# Nanobody replacements against a bacterial thioesterase domain

A glutamate lying between an arginine and a phenylalanine on the face of one strand marked this site on the target, a bacterial thioesterase domain-containing protein. All structures and effects described here were predicted computationally and have not been verified by experiment.

Target sequence: MADSEQDKRDRLARQFIEALPFARALGLELTRIGEGEAEITLPWRDDLVGDPEAGVIHGGAVSALMDTCGGAAVMSHADVPAGTATLDLRLDYMRPATPGQALRAVAHCYHVTRSVAFMRAEAFDDDASRPVAAATGAFTVER

Starting nanobody: QVQLQESGGGLVQPGGSLRLSCAASGTTVGDGTMGWYRQAPGKERELVASITIASFTEYAESVEGRFTISRDNVKNTLYLQMNSLKPEDTAMYYCRDNRSGSWGQGTQVTVSS

Co-folded model of the target and the binder:
């Protein structure tokens, strides 16, 4: 298959995200990427529980998942030529994730200016009809 | 203030096709996960198809390969293309905006042999 400019961007975004020490420490897995979109899975881990009695995953793990997924989506966008870093992330926690279930985040980079990219993300456990969290973010566009 | 208006339902022969539309206002199609659900008489409402904030989709097993969910962000409209329709697809079809939890009023699809 021909090696398009988009294929190159997707490979670079995948390599960048997979090389992040914190993403590796959490076990984040990039499952889909391309054309300004990304999907990352956070496996269930007992050591990420914020409330041991309820078994609810810590909000920090959710925010790391969604920030990483947003960055991957931004890196995959045609108008982002080099690198990116988070400027702003606003997270709405909508309900606790179901204990024992992995989380899946999806993100879409919906607008890119000269210096800033904007994205939206949602996170789900097994019940896609009710998001666990939603996010919006702004990211630098490095040239 | 979210309003969802379904259209495109009707009576169709088995094997036929219909395209349902869901015009949205008070929300932007694409800003959250949206879905199509259906409810046959005497049954609970069930998920038929969903489309995430990205372009990723999921389908009920009973419709996979026959139905396609899509959206048009310019027209702010969600679609369900239904092909190879079967009598078992007869139901009231509803559009849902998962973020707000809002439902449309529904559009009837009847597949008669």
């Amino acid at each position: 298959m021909a090696d398009s400019e988009q294929d190159k961007r997707d490979r670079l975004a995948r390599q960048f995200i997979e090389a992040l020490p914190f993403a590796r420490a959490l076990g984040l897995e990039l499952t889909r990427i391309g054309e300004g979109e990304a999907e990352i899975t956070l496996p269930w881990r007992d050591d990420l529980v914020g409330d041991p009695e309820a078994g609810v995953i810590h909000g920090g793990a959710v925010s790391a998942l969604m920030d990483t997924c947003g960055g991957a989506a931004v890196m995959s966008h045609a108008d982002v030529p080099a690198g990116t870093a988070t400027l702003d992330l606003r997270l709405d926690y909508m309900r606790p994730a179901t204990p024992g279930q992995a989380l899946r985040a999806v993100a879409h980079c919906y607008h890119v200016t000269r210096s800033v990219a904007f994205m939206r993300a949602e996170a789900f456990d097994d019940d896609a009809s009710r998001p666990v969290a939603a996010a919006t973010g702004a990211f630098t566009v490095e040239r | 203030q979210v309003q969802l208006q379904e259209s495109g339902g009707g009576l169709v022969q088995p094997g036929g096709s219909l395209r349902l539309s869901c015009a949205a206002s008070g929300t932007t199609v694409g800003d959250g996960t949206m879905g199509w659900y259906r409810q046959a008489p005497g049954k609970e409402r069930e998920l038929v198809a969903s489309i995430t904030i990205a372009s990723f989709t999921e389908y009920a097993e009973s419709v996979e390969g026959r139905f396609t969910i899509s959206r048009d962000n310019v027209k702010n409209t969600l679609y369900l293309q239904m092909n190879s329709l079967k009598p078992e697809d007869t139901a009231m079809y509803y559009c849902r905006d998962n973020r707000s939890g809002s439902w449309g009023q529904g559009t009837q699809v009847t597949v008669s042999s």

Numbering ran sequentially along each chain, without an antibody scheme. In the starting binder, T33 hydrogen-bonded to that glutamate, target E122, and rested on target F124, while binder D31 paired with target R120. CDR2 lay across the target's strands, and CDR3 reached its S129 loop. All replacements were in the binder.

## F56→W and N98→S

With F56→W and N98→S, predicted recognition of the target improved over the start. In CDR2, tryptophan kept phenylalanine's packing on target R32, E37, A38, E39 and V106 and added a hydrogen bond to E37. In CDR3, serine only grazed the target loop where asparagine had packed. Neither replacement was isolated, and both entered the running best.

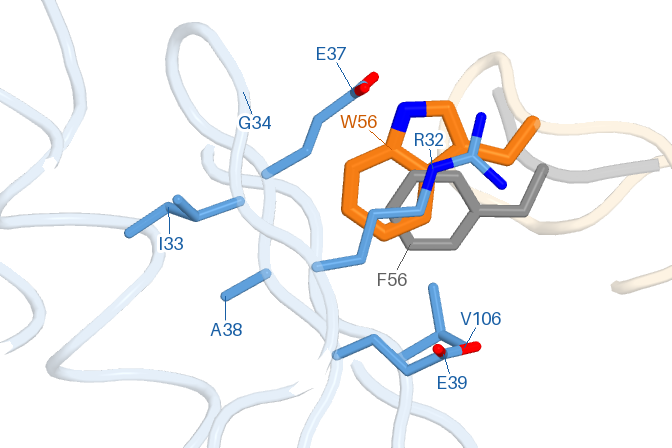
F56→W near target R32, E37 and V106, with the old side chain gray, the new one orange and target residues blue. Each close-up shows one of several predicted models, with close polar atoms joined by dashes; the text counts only contacts that most of the models share.

## G32→N, R96→D and S98→G

With G32→N, R96→D and S98→G, modelled affinity fell. Position 96 in CDR3 traded its hydrogen bond to the target's S129 backbone for a salt bridge with target R130, while positions 32 and 98 remained peripheral. New contacts from binder Y37 and R99 apparently did not compensate, and the running best stood.

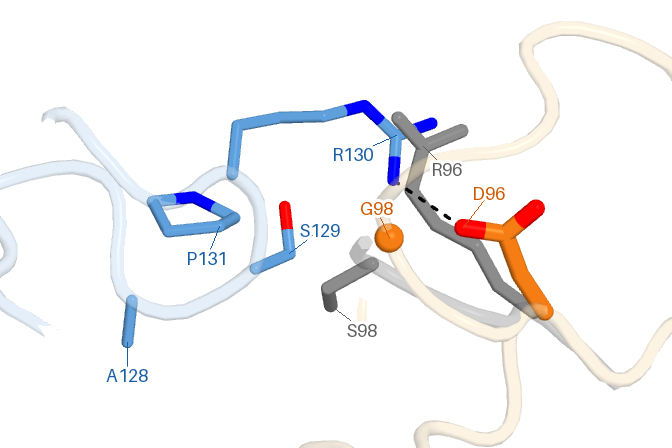
S98→G and R96→D beside target S129 and R130.

## T33→I and W56→D

In the T33→I, W56→D mutant, interaction was predicted to be strongly disfavoured. No reliable pose emerged, and both were dropped. Isoleucine lacked a hydroxyl to offer target E122, and aspartate would have put negative charge near target E37 and E39, so either could have been responsible.

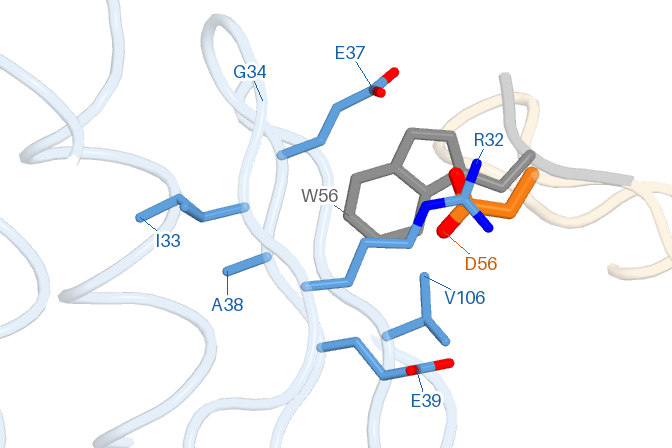
W56→D laid onto the earlier pose, near target E37 and E39.

## A54→T and R96→K

Together, A54→T and R96→K left expected affinity about the same. Threonine still packed against target E37, and lysine kept the backbone hydrogen bond to target S129 while also bonding to its side chain. Packing lost at target R120 and V106 may have offset the gains. The running best was unchanged.

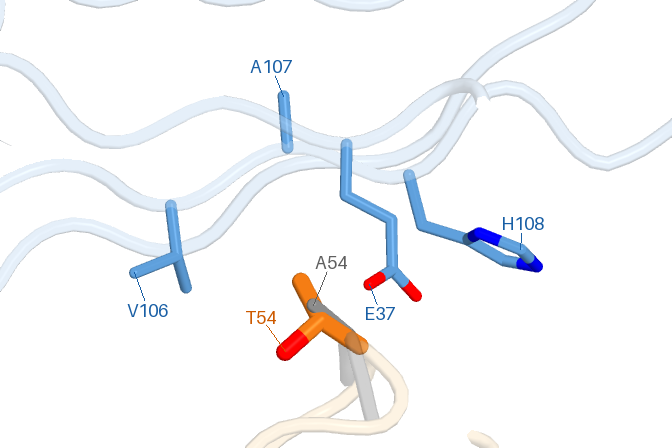
A54→T near target E37 and H108.

## T33→V and I53→D

As a result of T33→V and I53→D, computed affinity decreased sharply. The mutant could not be placed with confidence and was discarded. Valine removed the hydroxyl facing target E122, while aspartate probably suited poorly the spot where isoleucine had nestled against target V106, R120, A121 and E122.

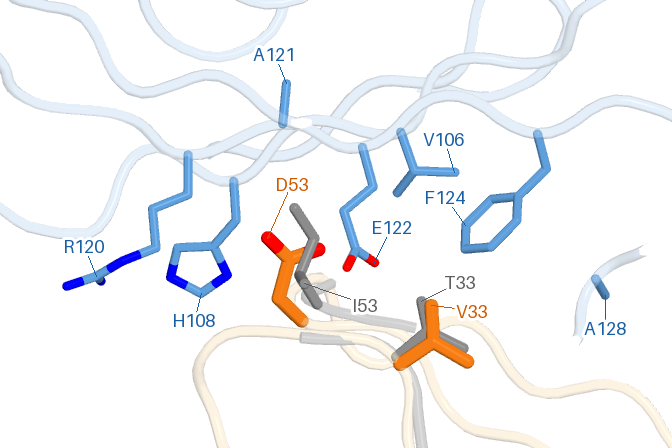
I53→D and T33→V laid onto the earlier pose, near target V106 and E122.

## T33→H and S98→N

T33→H and S98→N rendered the binder far less sticky in the model, with no dependable pose, and were not kept. Histidine may have been too bulky beside target E122 and F124. Asparagine only restored the starting residue, although it could also have contributed.

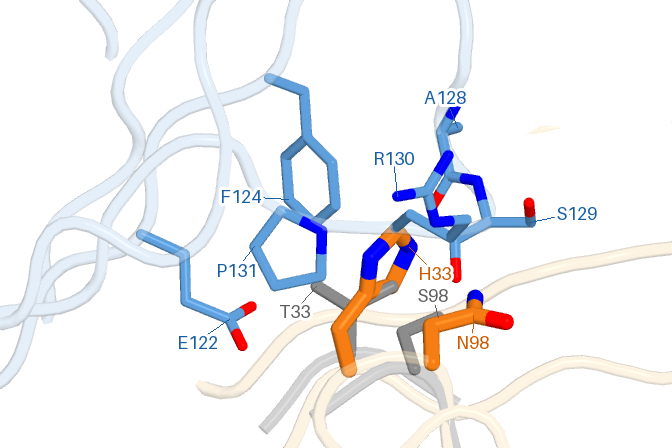
T33→H and S98→N laid onto the earlier pose, near target E122, F124 and S129.

## T52→S and E58→Y

When T52→S and E58→Y were made in CDR2, predicted recognition deteriorated greatly, and the running best stood. No trustworthy pose remained. Threonine had only brushed target V106, whereas glutamate had formed a salt bridge with target R104, making the large, uncharged tyrosine the likelier cause.

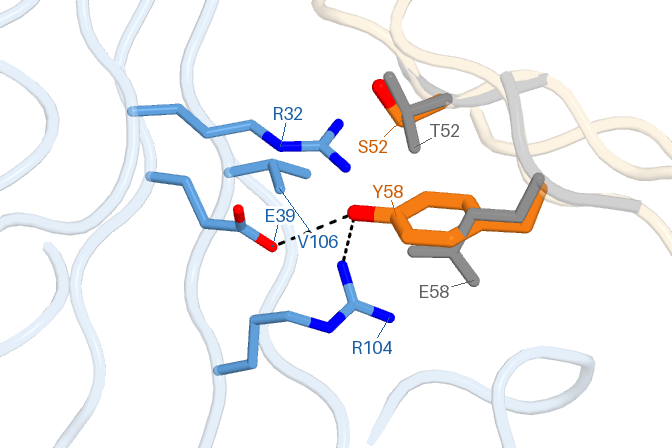
E58→Y and T52→S near target R104 and V106.

## I53→Y, W56→H and S98→F

With I53→Y, W56→H and S98→F, expected affinity fell steeply. The pose became uncertain, and all were dropped. Rings at 53 and 98 may have crowded the target's strands and loop, while histidine offered less packing surface than tryptophan.

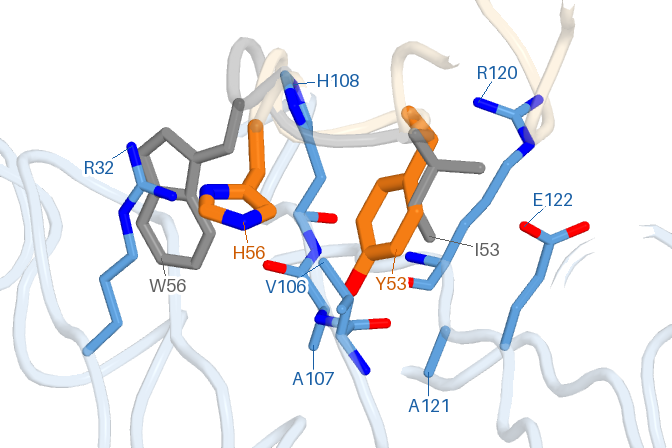
I53→Y and W56→H laid onto the earlier pose, near target R32, V106 and R120.

## G32→S and T52→S

In the G32→S, T52→S mutant, interaction was predicted to be favoured, and both replacements joined the running best. Like their predecessors, the serines merely skimmed target E122 and V106, respectively, so their own contacts did not explain the gain. It may have been indirect, since binder R99 now paired with target D92 and packed against A134.

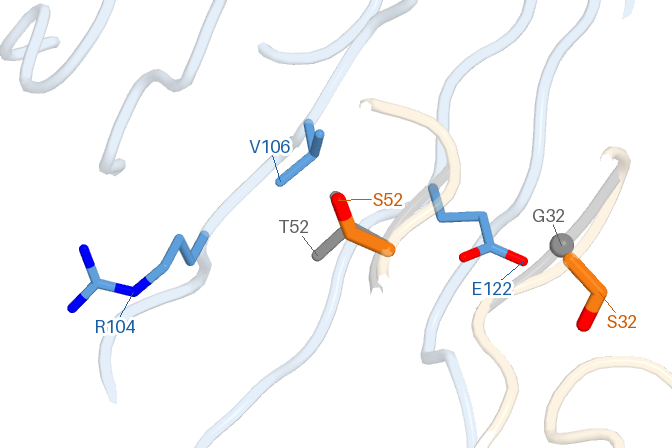
T52→S and G32→S near target V106 and E122.

## A54→S and S98→N

A54→S with S98→N greatly decreased the binder's computed affinity, leaving no credible pose, and neither was kept. Alanine had leaned on target E37, and serine 98 had made only glancing contacts. These did not explain so large a loss.

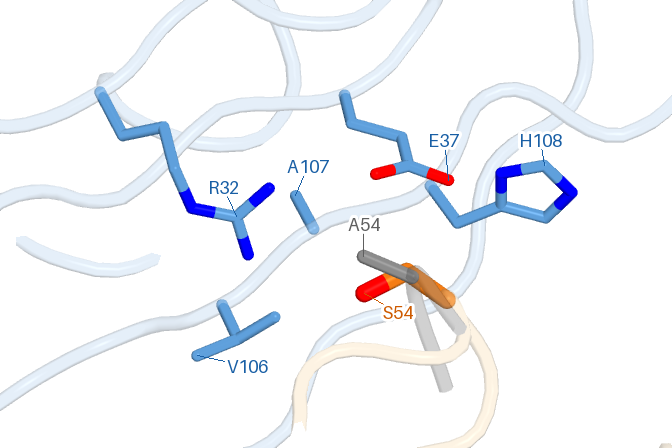
A54→S near target E37 and V106.

## W56→F and S98→G

As a result of W56→F and S98→G, predicted affinity dropped sharply, and the running best stood. The binder could not be placed reliably, although phenylalanine had covered the same target patch at the start. Glycine might have loosened CDR3, but an earlier mutant carrying it had held a pose, so the cause remained unclear.

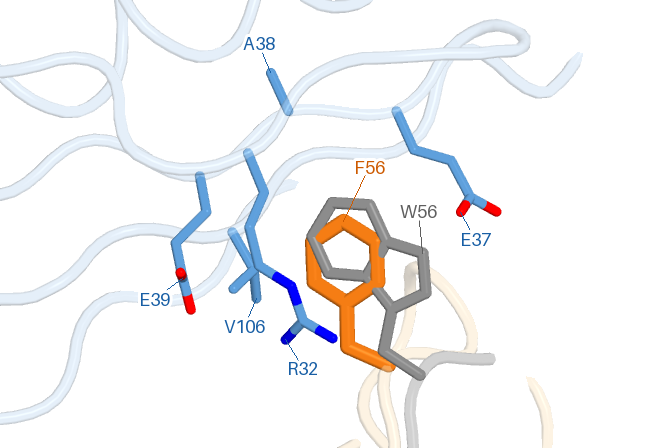
W56→F near target R32, E37 and V106.

## W56→F, E58→D and R99→M

W56→F, E58→D and R99→M rendered the binder far stickier in the model, and this mutant became the running best. Phenylalanine kept tryptophan's packing and also reached target I33. E58 had by then no steady partner, whereas aspartate formed a salt bridge with target R32, despite the like charge of target E39 nearby.

In CDR3, methionine gave up arginine's salt bridge with target D92 and settled against target M94, E122 and A134, suggesting that this partly nonpolar patch suited a flexible, hydrophobic side chain. No single replacement could be credited.

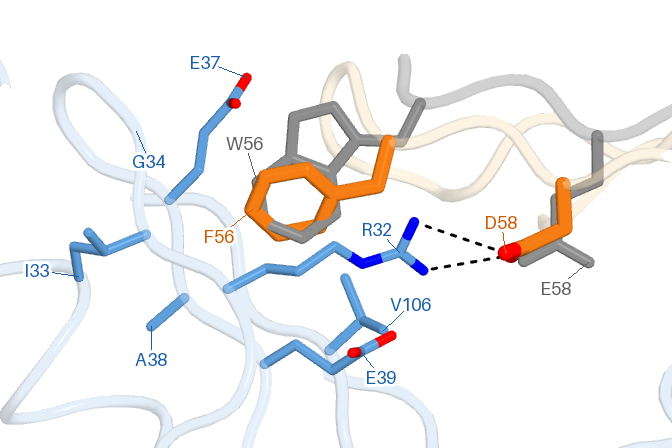
W56→F and E58→D near target R32, I33 and E39.

## D31→T and A54→I

When D31→T and A54→I were made, modelled recognition deteriorated severely, with no convincing pose, and both were dropped. Threonine could not sustain the CDR1 salt bridge with target R120, and isoleucine may have been too large beside target E37.

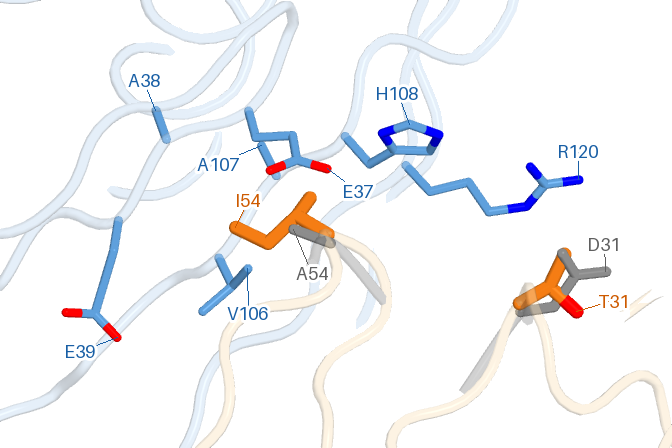
A54→I and D31→T laid onto the earlier pose, near target E37 and R120.

## S32→H, T33→D and I53→V

With S32→H, T33→D and I53→V, predicted affinity fell far below the running best, which was retained. The pose was unresolved. Aspartate would probably have repelled target E122, with histidine adding bulk nearby and valine filling less space against target V106.

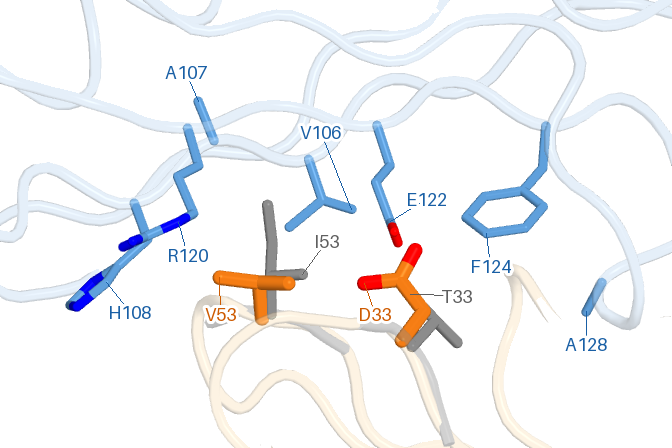
T33→D and I53→V laid onto the earlier pose, near target V106, E122 and F124.

## D31→W and F56→Y

In the D31→W, F56→Y mutant, computed interaction was heavily disfavoured. No secure pose emerged, and neither was kept. Tryptophan removed the charge that had paired with target R120, and tyrosine's hydroxyl may have fitted poorly where phenylalanine had met target I33 and A38.

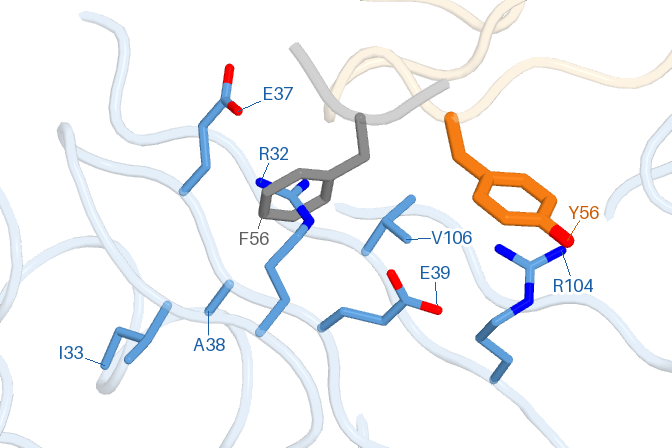
F56→Y near target R32, I33 and A38.

## D31→Y and S98→T

D31→Y with S98→T decreased the binder's expected affinity, and the running best stood. Tyrosine still lay against target R120 but lost the salt bridge. Threonine exchanged serine's packing on target F124 for contacts with target S129 and P131 and a hydrogen bond to E122, against which binder M99 no longer packed. The losses apparently outweighed the gains.

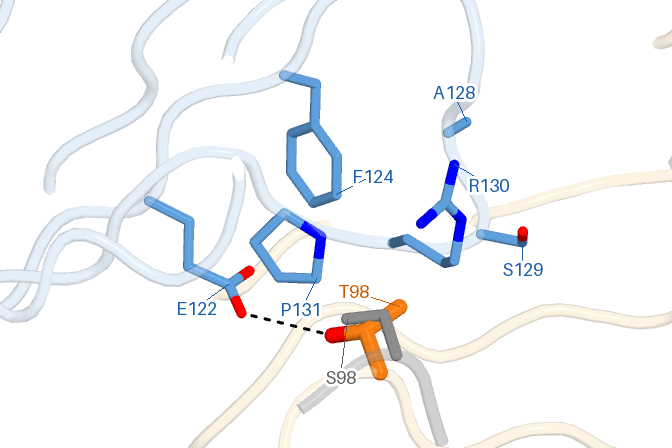
S98→T near target E122, F124 and P131.

## The final design and what the predictions favoured

The best design overall came from the W56→F, E58→D, R99→M mutant and was predicted to bind far better than the start, with a confidently modelled interface. It carried G32→S, T52→S, E58→D, N98→S and R99→M, with position 56 back at phenylalanine.

Final nanobody: QVQLQESGGGLVQPGGSLRLSCAASGTTVGDSTMGWYRQAPGKERELVASISIASFTDYAESVEGRFTISRDNVKNTLYLQMNSLKPEDTAMYYCRDSMSGSWGQGTQVTVSS

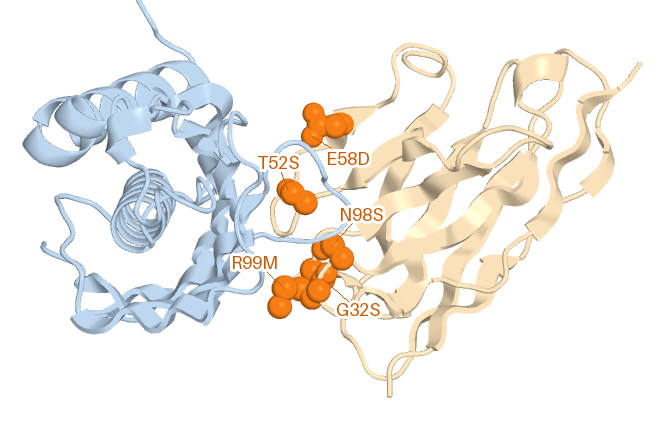
The final complex, with the target pale blue, the binder pale orange and side chains differing from the start as orange spheres.

The predictions favoured a hydrophobic CDR2 core, with binder I53 and F56 around target V106, though tryptophan also served at 56. Polar anchors surrounded it: binder D31 paired with target R120, binder D58 with target R32, and the hydroxyls of binder T33 and S55 with target E122 and E37. In CDR3, they favoured arginine or lysine at 96 for the target's S129 backbone, serine at 98, and methionine at 99 against target M94 and A134. Small side chains suited binder positions 32, 52 and 54, although a mutant with serine at 54 fared badly.

The predictions argued against replacing binder T33 or I53, removing the charge at 31, or placing aspartate, histidine or tyrosine at 56. Because every mutant combined replacements, each of these preferences remained an inference.